# Substitutions in a helical minibinder against a ketosteroid isomerase-related protein

The starting design is a 67-residue minibinder that rests helices 2 and 3, and the loop between them, against a ketosteroid isomerase-related protein from Pseudomonadota. All structures and binding effects described here are computed, not measured.

Target: MTDKLKPRQAMQKLADDISAGRWQDLHMIYSEDTEVRHPQARDQSALLNGRDGLKAHFERFFSTGVSLKATPIHFHDTTDPEVVIGQFTYHGRNGFGMDRFDLEACFIWRVRDGLVIDTTDFLSQPLAPRN

Starting design: MSAAIRALLRFERDLEDGRDLSEEEIRRRLLDILSELREDPDASAYDLFYVEAVGAEALRAARRRRR

Structure prediction before any mutation:
């Protein structure tokens, strides 16, 4: 076993921590100069720079009380050993407690020296929950 | 421009105009916006997250007014 997260392990840790509501320190899995892209976002979250940017991002959304629970990740390795693609679903409940939704996720992550150094994260529109 | 975005902009405008919407009215408007997002093929999770943030602040403000 190693102390440093491999790409699959880093993405799995994100999914596990979000599912458990452990978002307050989640920014620590990212490198200090990380670059996180959300190409579908229309606001400032489309591009987040740095660990502090990630901290603010997670606080903004999860402090509302929204809850997300990830299904098992279907991983796809790439020809670059630093890069992994993961596909999964978030089963969500809004912070108002009155509505449930699903989000289909496809995340492309580069992980180096145990830290997430950049991502391109795709999430679907909110969908009616299937199960 | 989708129905969800139009409804959200109208909701924000009503809040900016200083209308004292009840907590019940705020919840109804938010649920309608969320329902419209499900029908909007151009929406993303980030539109949902924006609505969550706006809604949380509006509900907090309404609760403060009730005290």
């Amino acid at each position: 076993m190693t102390d440093k997260l491999k790409p699959r392990q880093a993405m799995q840790k994100l999914a596990d921590d979000i599912s458990a509501g452990r978002w307050q320190d989640l920014h620590m899995i990212y490198s200090e100069d990380t670059e996180v892209r959300h190409p579908q976002a229309r606001d400032q979250s489309a591009l987040l720079n740095g660990r502090d940017g990630l901290k603010a991002h997670f606080e903004r959304f999860f402090s509302t009380g929204v809850s997300l629970k990830a299904t098992p990740i279907h991983f796809h390795d790439t020809t670059d050993p630093e890069v992994v693609i993961g596909q999964f679903t978030y089963h969500g409940r809004n912070g108002f407690g009155m509505d449930r939704f699903d989000l289909e996720a496809c995340f492309i992550w580069r992980v180096r020296d145990g830290l997430v150094i950049d991502t391109t994260d795709f999430l679907s529109q909110p969908l009616a929950p299937r199960n | 421009m989708s129905a969800a975005i139009r409804a959200l902009l109208r909701f924000e405008r009503d809040l900016e105009d200083g209308r004292d919407l009840s907590e019940e009215e705020i919840r109804r408007r938010l649920l309608d916006i969320l329902s419209e997002l499900r029908e909007d093929p151009d929406a993303s999770a980030y539109d949902l997250f924006y609505v969550e943030a706006v809604g949380a602040e509006a509900l907090r403000a309404a609760r403060r007014r009730r005290r």

Binder helix 2 lies against target F96 and M98 and makes polar contacts through R38. The loop hydrogen-bonds to target R42 and Q125. From helix 3, A45, Y46, L48 and F49 cover a largely nonpolar surface that includes target F61, F101, L103 and L123, while E52 reaches target T64, N94 and F96.

Each mutant is built on and compared with the template, the best design up to that point. Substitutions always refer to the binder.

## L30A and A53F

Evaluated for its effect on binding, L30A with A53F receives an unfavorable prediction. In helix 2, A30 still touches target F96. In helix 3, F53 packs against target F61, where alanine only grazed T64. The pose shifts, however, and despite some new contacts the binder loses the packing of L34 on target F96 and R27 on target M98, along with the salt bridge from R38 to target D99. These losses may outweigh the gains, and the template is kept.

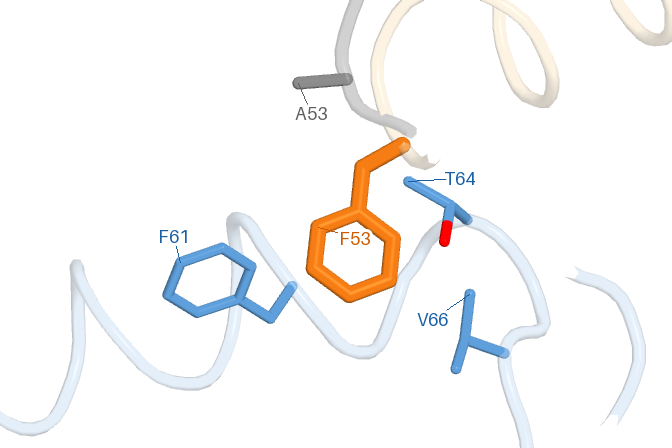
A53F near target F61, T64 and V66, with the old side chain gray, the new one orange and target residues blue. Throughout, dashed lines are the polar contacts of just the one model drawn; some don't hold up in repeat predictions, and the text doesn't count them.

## L31F and D40H

If the binder takes on L31F and D40H, its engagement with the target is predicted to be impaired. In the template, L31 of helix 2 packs on target M98, and the backbone of loop residue D40 hydrogen-bonds to target Q125. The mutant cannot be placed reliably, so its contacts offer no explanation. Neither substitution is retained.

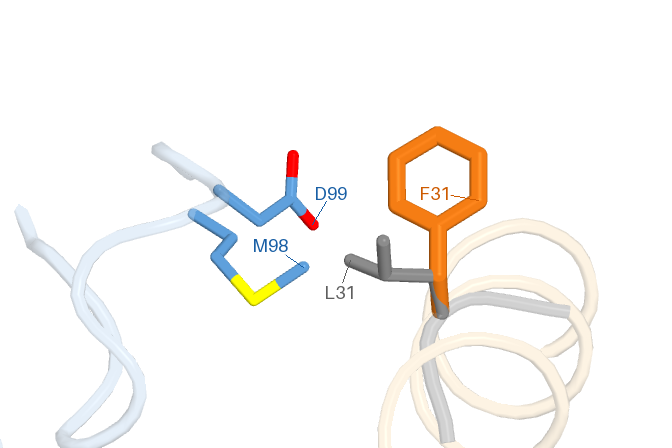
L31F laid onto the template's pose, beside target M98 and D99.

## Y46L and E52Y

Y46L and E52Y are expected to lower affinity sharply. Both alter well-connected positions in helix 3: Y46 lies against target H38, Q40, A41 and L123, and E52 contacts target T64, N94 and F96 while hydrogen-bonding to the G95 backbone. No dependable pose emerges, and either substitution could be responsible. The template stands.

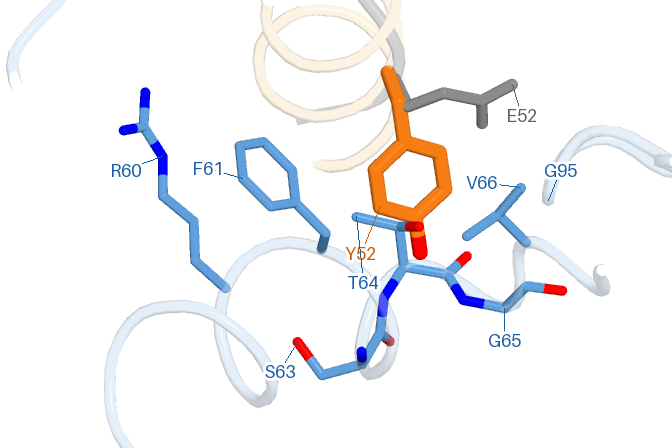
E52Y laid onto the template's pose, near target F61, T64, V66 and G95.

## R38M and S44T

R38M with S44T makes predicted binding stronger. In helix 2, R38 formed a salt bridge with target D99 and hydrogen bonds with target R100 and Q125. Methionine instead packs on target F101, P126 and L127, suggesting that this patch suits a flexible nonpolar side chain. Loop position 44 only brushes the target as either serine or threonine. Some contacts elsewhere are exchanged, including loss of the backbone hydrogen bond between A45 and target S124. The mutant becomes the template.

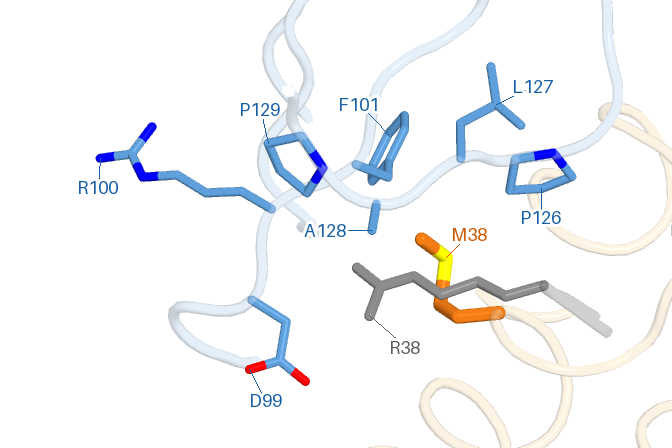
R38M among target D99, R100, F101, P126 and L127.

## E52F and A53F

Were the binder to take on E52F and A53F, the modelled result would be an improvement in binding. F52 gives up the hydrogen bond to the target G95 backbone but keeps contact with V66, N94 and F96 and adds T64 and F101. F53 packs on target R60, F61 and T64, a surface alanine hardly reached. The two rings plausibly fill nonpolar space and remove the cost of burying a carboxylate, though their contributions cannot be separated. Both are carried forward.

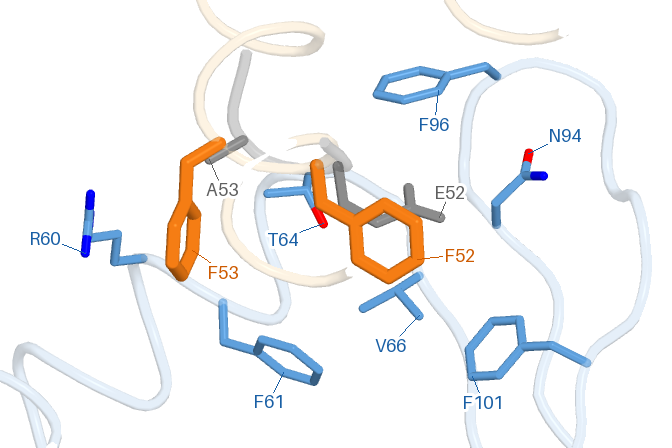
E52F and A53F with target R60, F61, T64, V66, N94, F96 and F101.

## A45S and Y46R

The computed verdict on A45S with Y46R is strongly unfavorable. S45 keeps alanine's contacts with target L103 and L123 but brings a hydroxyl to these leucines. R46 still touches target H38 and A41 but loses Q40, and it places a positive charge near target R42. Added polarity and loss of the ring are both plausible causes. The template is unchanged.

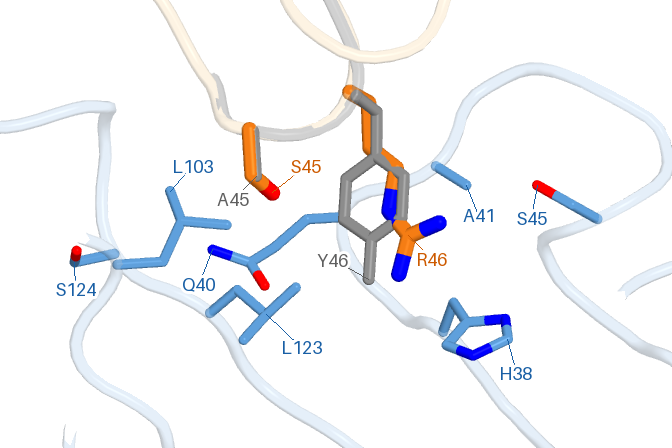
Y46R and A45S near target H38, Q40, A41, L103 and L123.

## A45G and Y50L

With A45G and Y50L, predicted engagement with the target is roughly preserved. G45 trades packing on target L103 and L123 for a backbone-to-backbone hydrogen bond with S124, and neighboring Y46 gains packing and a backbone-directed hydrogen bond at target D121. Farther along helix 3, L50 touches target D43, where tyrosine had no consistent partner. Binder L37 loses target P126. The changes bring no clear net advantage and are not adopted.

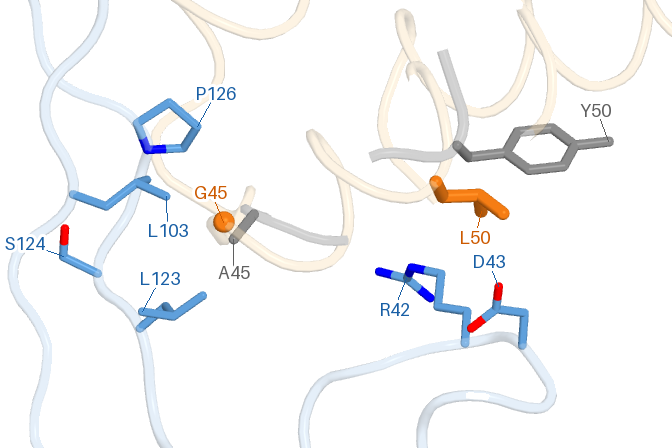
A45G and Y50L with target R42, D43, L103, L123 and S124.

## P41E and F49R

P41E and F49R are expected to reduce affinity greatly. Loop residue P41 only skims target Q125, whereas F49 in helix 3 sits against target F61, L103 and L123. The mutant's pose is too uncertain to interpret. A charge in that hydrophobic pocket is the likelier cause, although replacing proline could also loosen the loop. The template is kept.

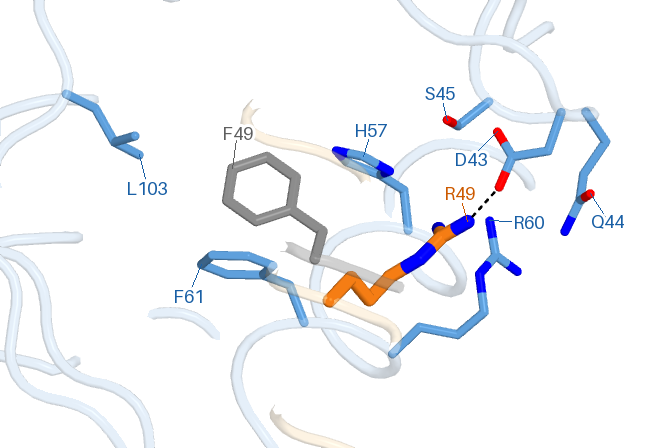
F49R near target H57, R60, F61 and L103.

## R27D and A56E

R27D with A56E makes modelled binding weaker. In the current template, R27 of helix 2 hydrogen-bonds to the backbone of target F96, and the shorter aspartate makes no lasting contact. In helix 3, E56 touches target T64 as alanine did, adding a charge without gaining a partner. Either effect could account for the decline, and both substitutions are dropped.

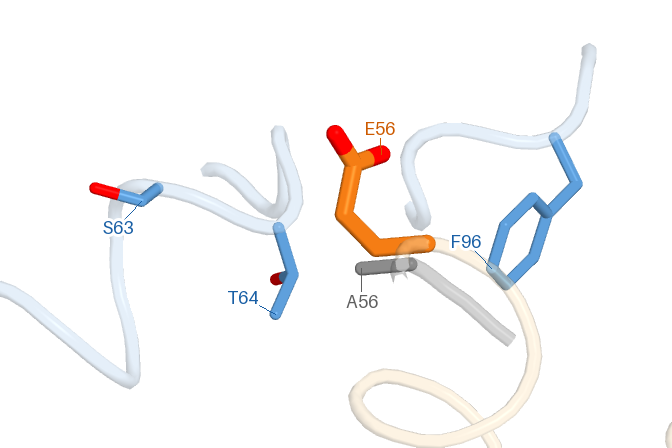
A56E beside target S63, T64 and F96.

## A43I and Y46E

Introducing A43I and Y46E would cause a large predicted loss of binding. Loop position 43 remains marginal to target Q125 and P126. E46 retains target A41 but loses H38 and Q40, and binder L37 leaves target P126. As the third heavy loss among mutants lacking a ring at position 46, this points to a need for aromatic packing there. The template stands.

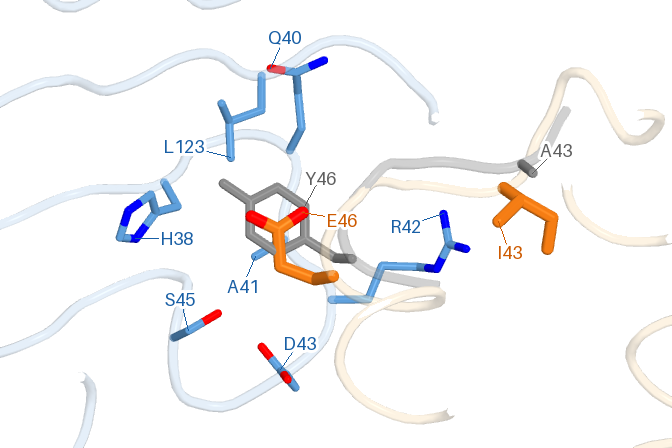
Y46E and A43I with target H38, Q40, A41, R42 and L123.

## L31I and L34V

The prediction for L31I with L34V is about neutral. I31 contacts target G97 just as leucine does. The shorter V34 keeps target F96 but no longer reaches N94, and binder L37 loses target P126. This face of helix 2 appears to tolerate modest changes in aliphatic shape. The template is not replaced.

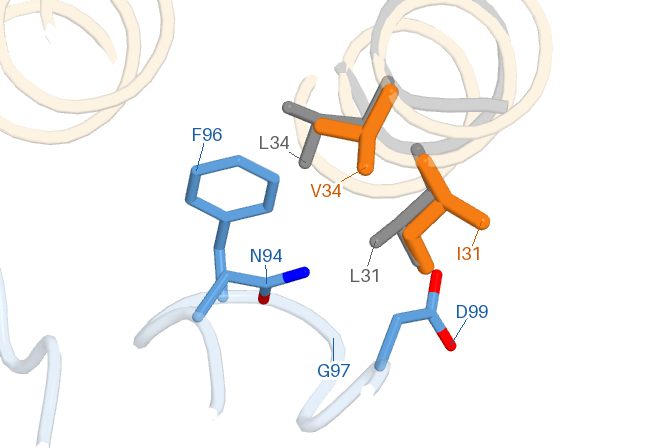
L31I and L34V beside target N94, F96, G97 and D99.

## L30A and A45G

If the binder acquires L30A and A45G, its engagement is predicted to be enhanced. A30 maintains contact with target F96. G45 again exchanges leucine packing for the backbone hydrogen bond to target S124, and Y46 again bonds to the target D121 backbone. Binder T44 gains target Q40 and I5 gains target R42, while L37 loses target P126. Removing the methyl group may let helix 3 sit closer. Still, A45G was neutral alongside Y50L and L30A was unfavorable alongside A53F, so context seems to matter and neither earns sole credit. This mutant is the new template.

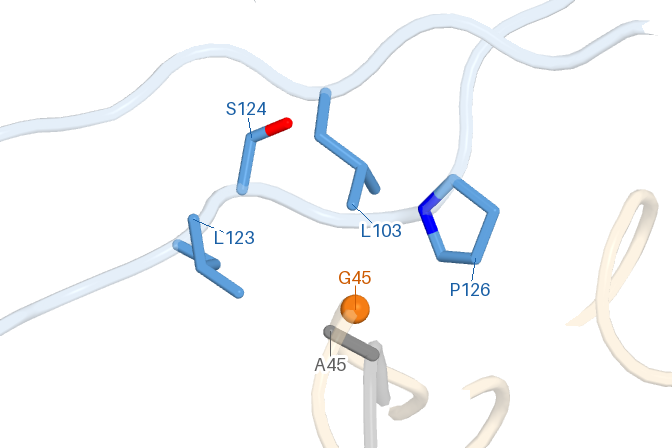
A45G beside target L103, L123, S124 and P126.

## D40L and F52L

D40L and F52L are expected to leave affinity largely intact. The hydrogen bond from position 40 to target Q125 uses the binder backbone and survives the change of side chain. L52 loses target F101 but keeps T64, V66, N94 and F96, suggesting that an aliphatic group can do most of the ring's work. Binder M38 gains a hydrogen bond to target Q125, while Y50 loses target R42. The template is kept.

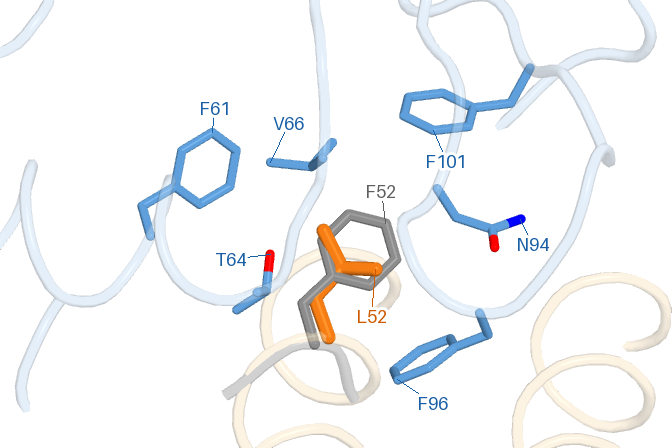
F52L among target F61, T64, V66, N94, F96 and F101.

## F49I and Y50L

F49I with Y50L makes computed binding weaker. I49 reaches only target F61, losing L103 and L123. In this template Y50 packs on target R42 and D43, and leucine retains only D43. Because Y50L appeared earlier in a neutral mutant, an underfilled pocket at position 49 is the more likely cause. Neither substitution is retained.

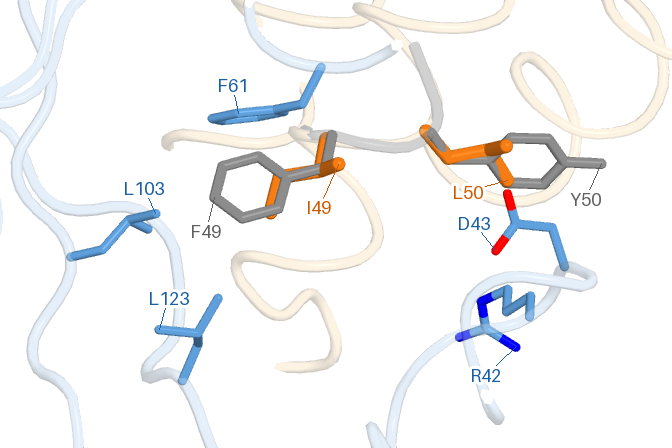
F49I and Y50L with target R42, D43, F61, L103 and L123.

## Y46F and D47E

Were the binder to carry Y46F and D47E, a loss of binding would be expected. F46 preserves packing on target H38, Q40, A41 and L123 but loses D121 and F122, including the hydrogen bond to the D121 backbone. E47 keeps aspartate's salt bridge with target R42, although binder Y50 loses that arginine. The decline is milder than with nonaromatic replacements at position 46, consistent with both ring and hydroxyl contributing. The template stands.

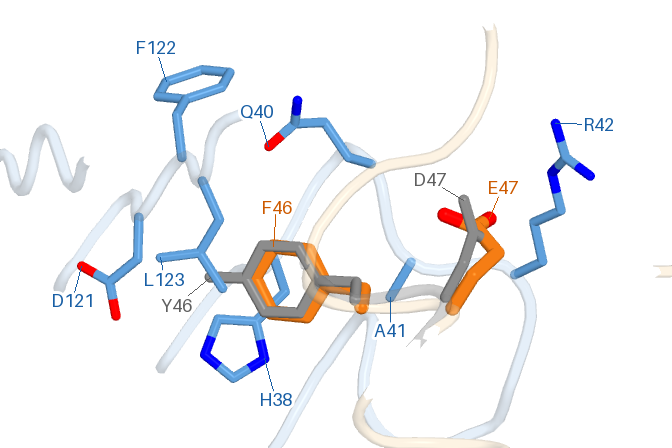
Y46F and D47E with target H38, Q40, A41, R42, D121, F122 and L123.

## L37F and A43V

The predicted effect of L37F with A43V is unfavorable. Position 37 in helix 2 and position 43 in the loop stay at the fringe of target Q125 and P126, so the added bulk yields little packing. Elsewhere, M38 and F53 gain contacts while I5, L31 and Y50 lose some. These scattered changes do not clearly explain the result. Both substitutions are discarded.

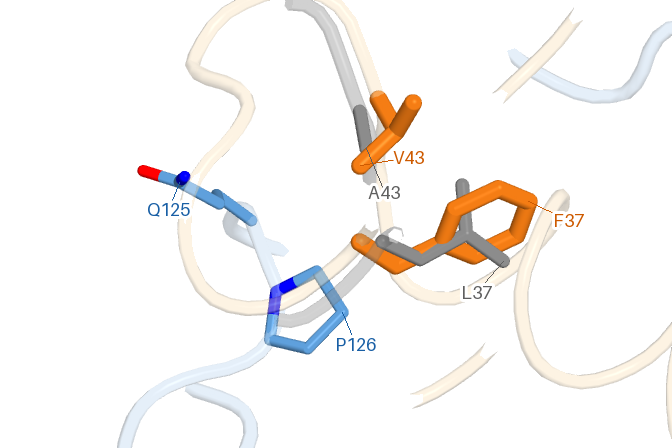
A43V and L37F near target Q125 and P126.

## D47Q and F52D

With D47Q and F52D, modelled engagement is severely impaired. Q47 replaces the salt bridge to target R42 with a hydrogen bond to the target Q40 backbone. D52 keeps only target T64, leaving V66, N94, F96 and F101, and binder F53 loses target F61. A short, charged side chain probably suits this pocket poorly, and the lost salt bridge may add to the cost. The template is kept.

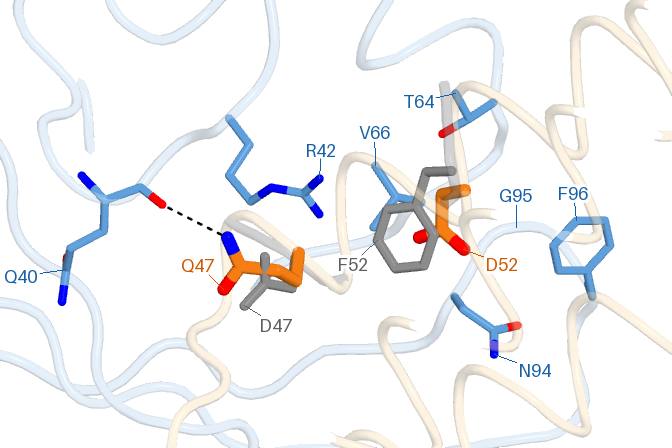
F52D and D47Q with target Q40, R42, T64, V66, N94 and F96.

## The final design

The best design carries L30A, R38M, S44T, A45G, E52F and A53F. It is predicted to bind far better than the starting design, with a confidently modelled interface.

Final design: MSAAIRALLRFERDLEDGRDLSEEEIRRRALDILSELMEDPDATGYDLFYVFFVGAEALRAARRRRR

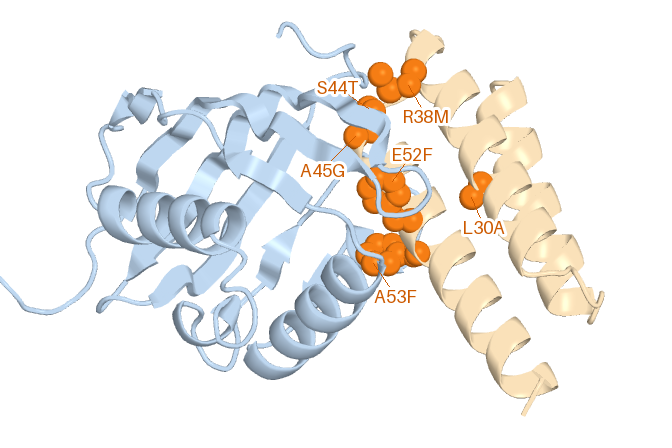
The final complex, with the target pale blue, the binder pale orange and side chains that differ from the start as orange spheres.

## What the predictions favor

Helix 3 carries most of the interface. The predictions favor tyrosine at binder position 46, packed on target H38, Q40 and A41 and bonded to the D121 backbone, and phenylalanine at 49, against target F61, L103 and L123. Position 52 suits phenylalanine or leucine near target V66 and F96, with F53 beside it on target F61. Glycine at 45 accompanies a backbone bond to target S124, and an acidic residue at 47 pairs with target R42.

In helix 2, methionine at 38 is favored against target F101, P126 and L127, while positions 30, 31 and 34 accept aliphatic side chains along the target's F96 loop.

The predictions most strongly disfavor mutants that remove the ring at 46 or introduce charge at 49 or 52, and extra bulk at 37 and 43 shows no benefit. Because every substitution was tested in a pair, these single-position preferences remain inferences.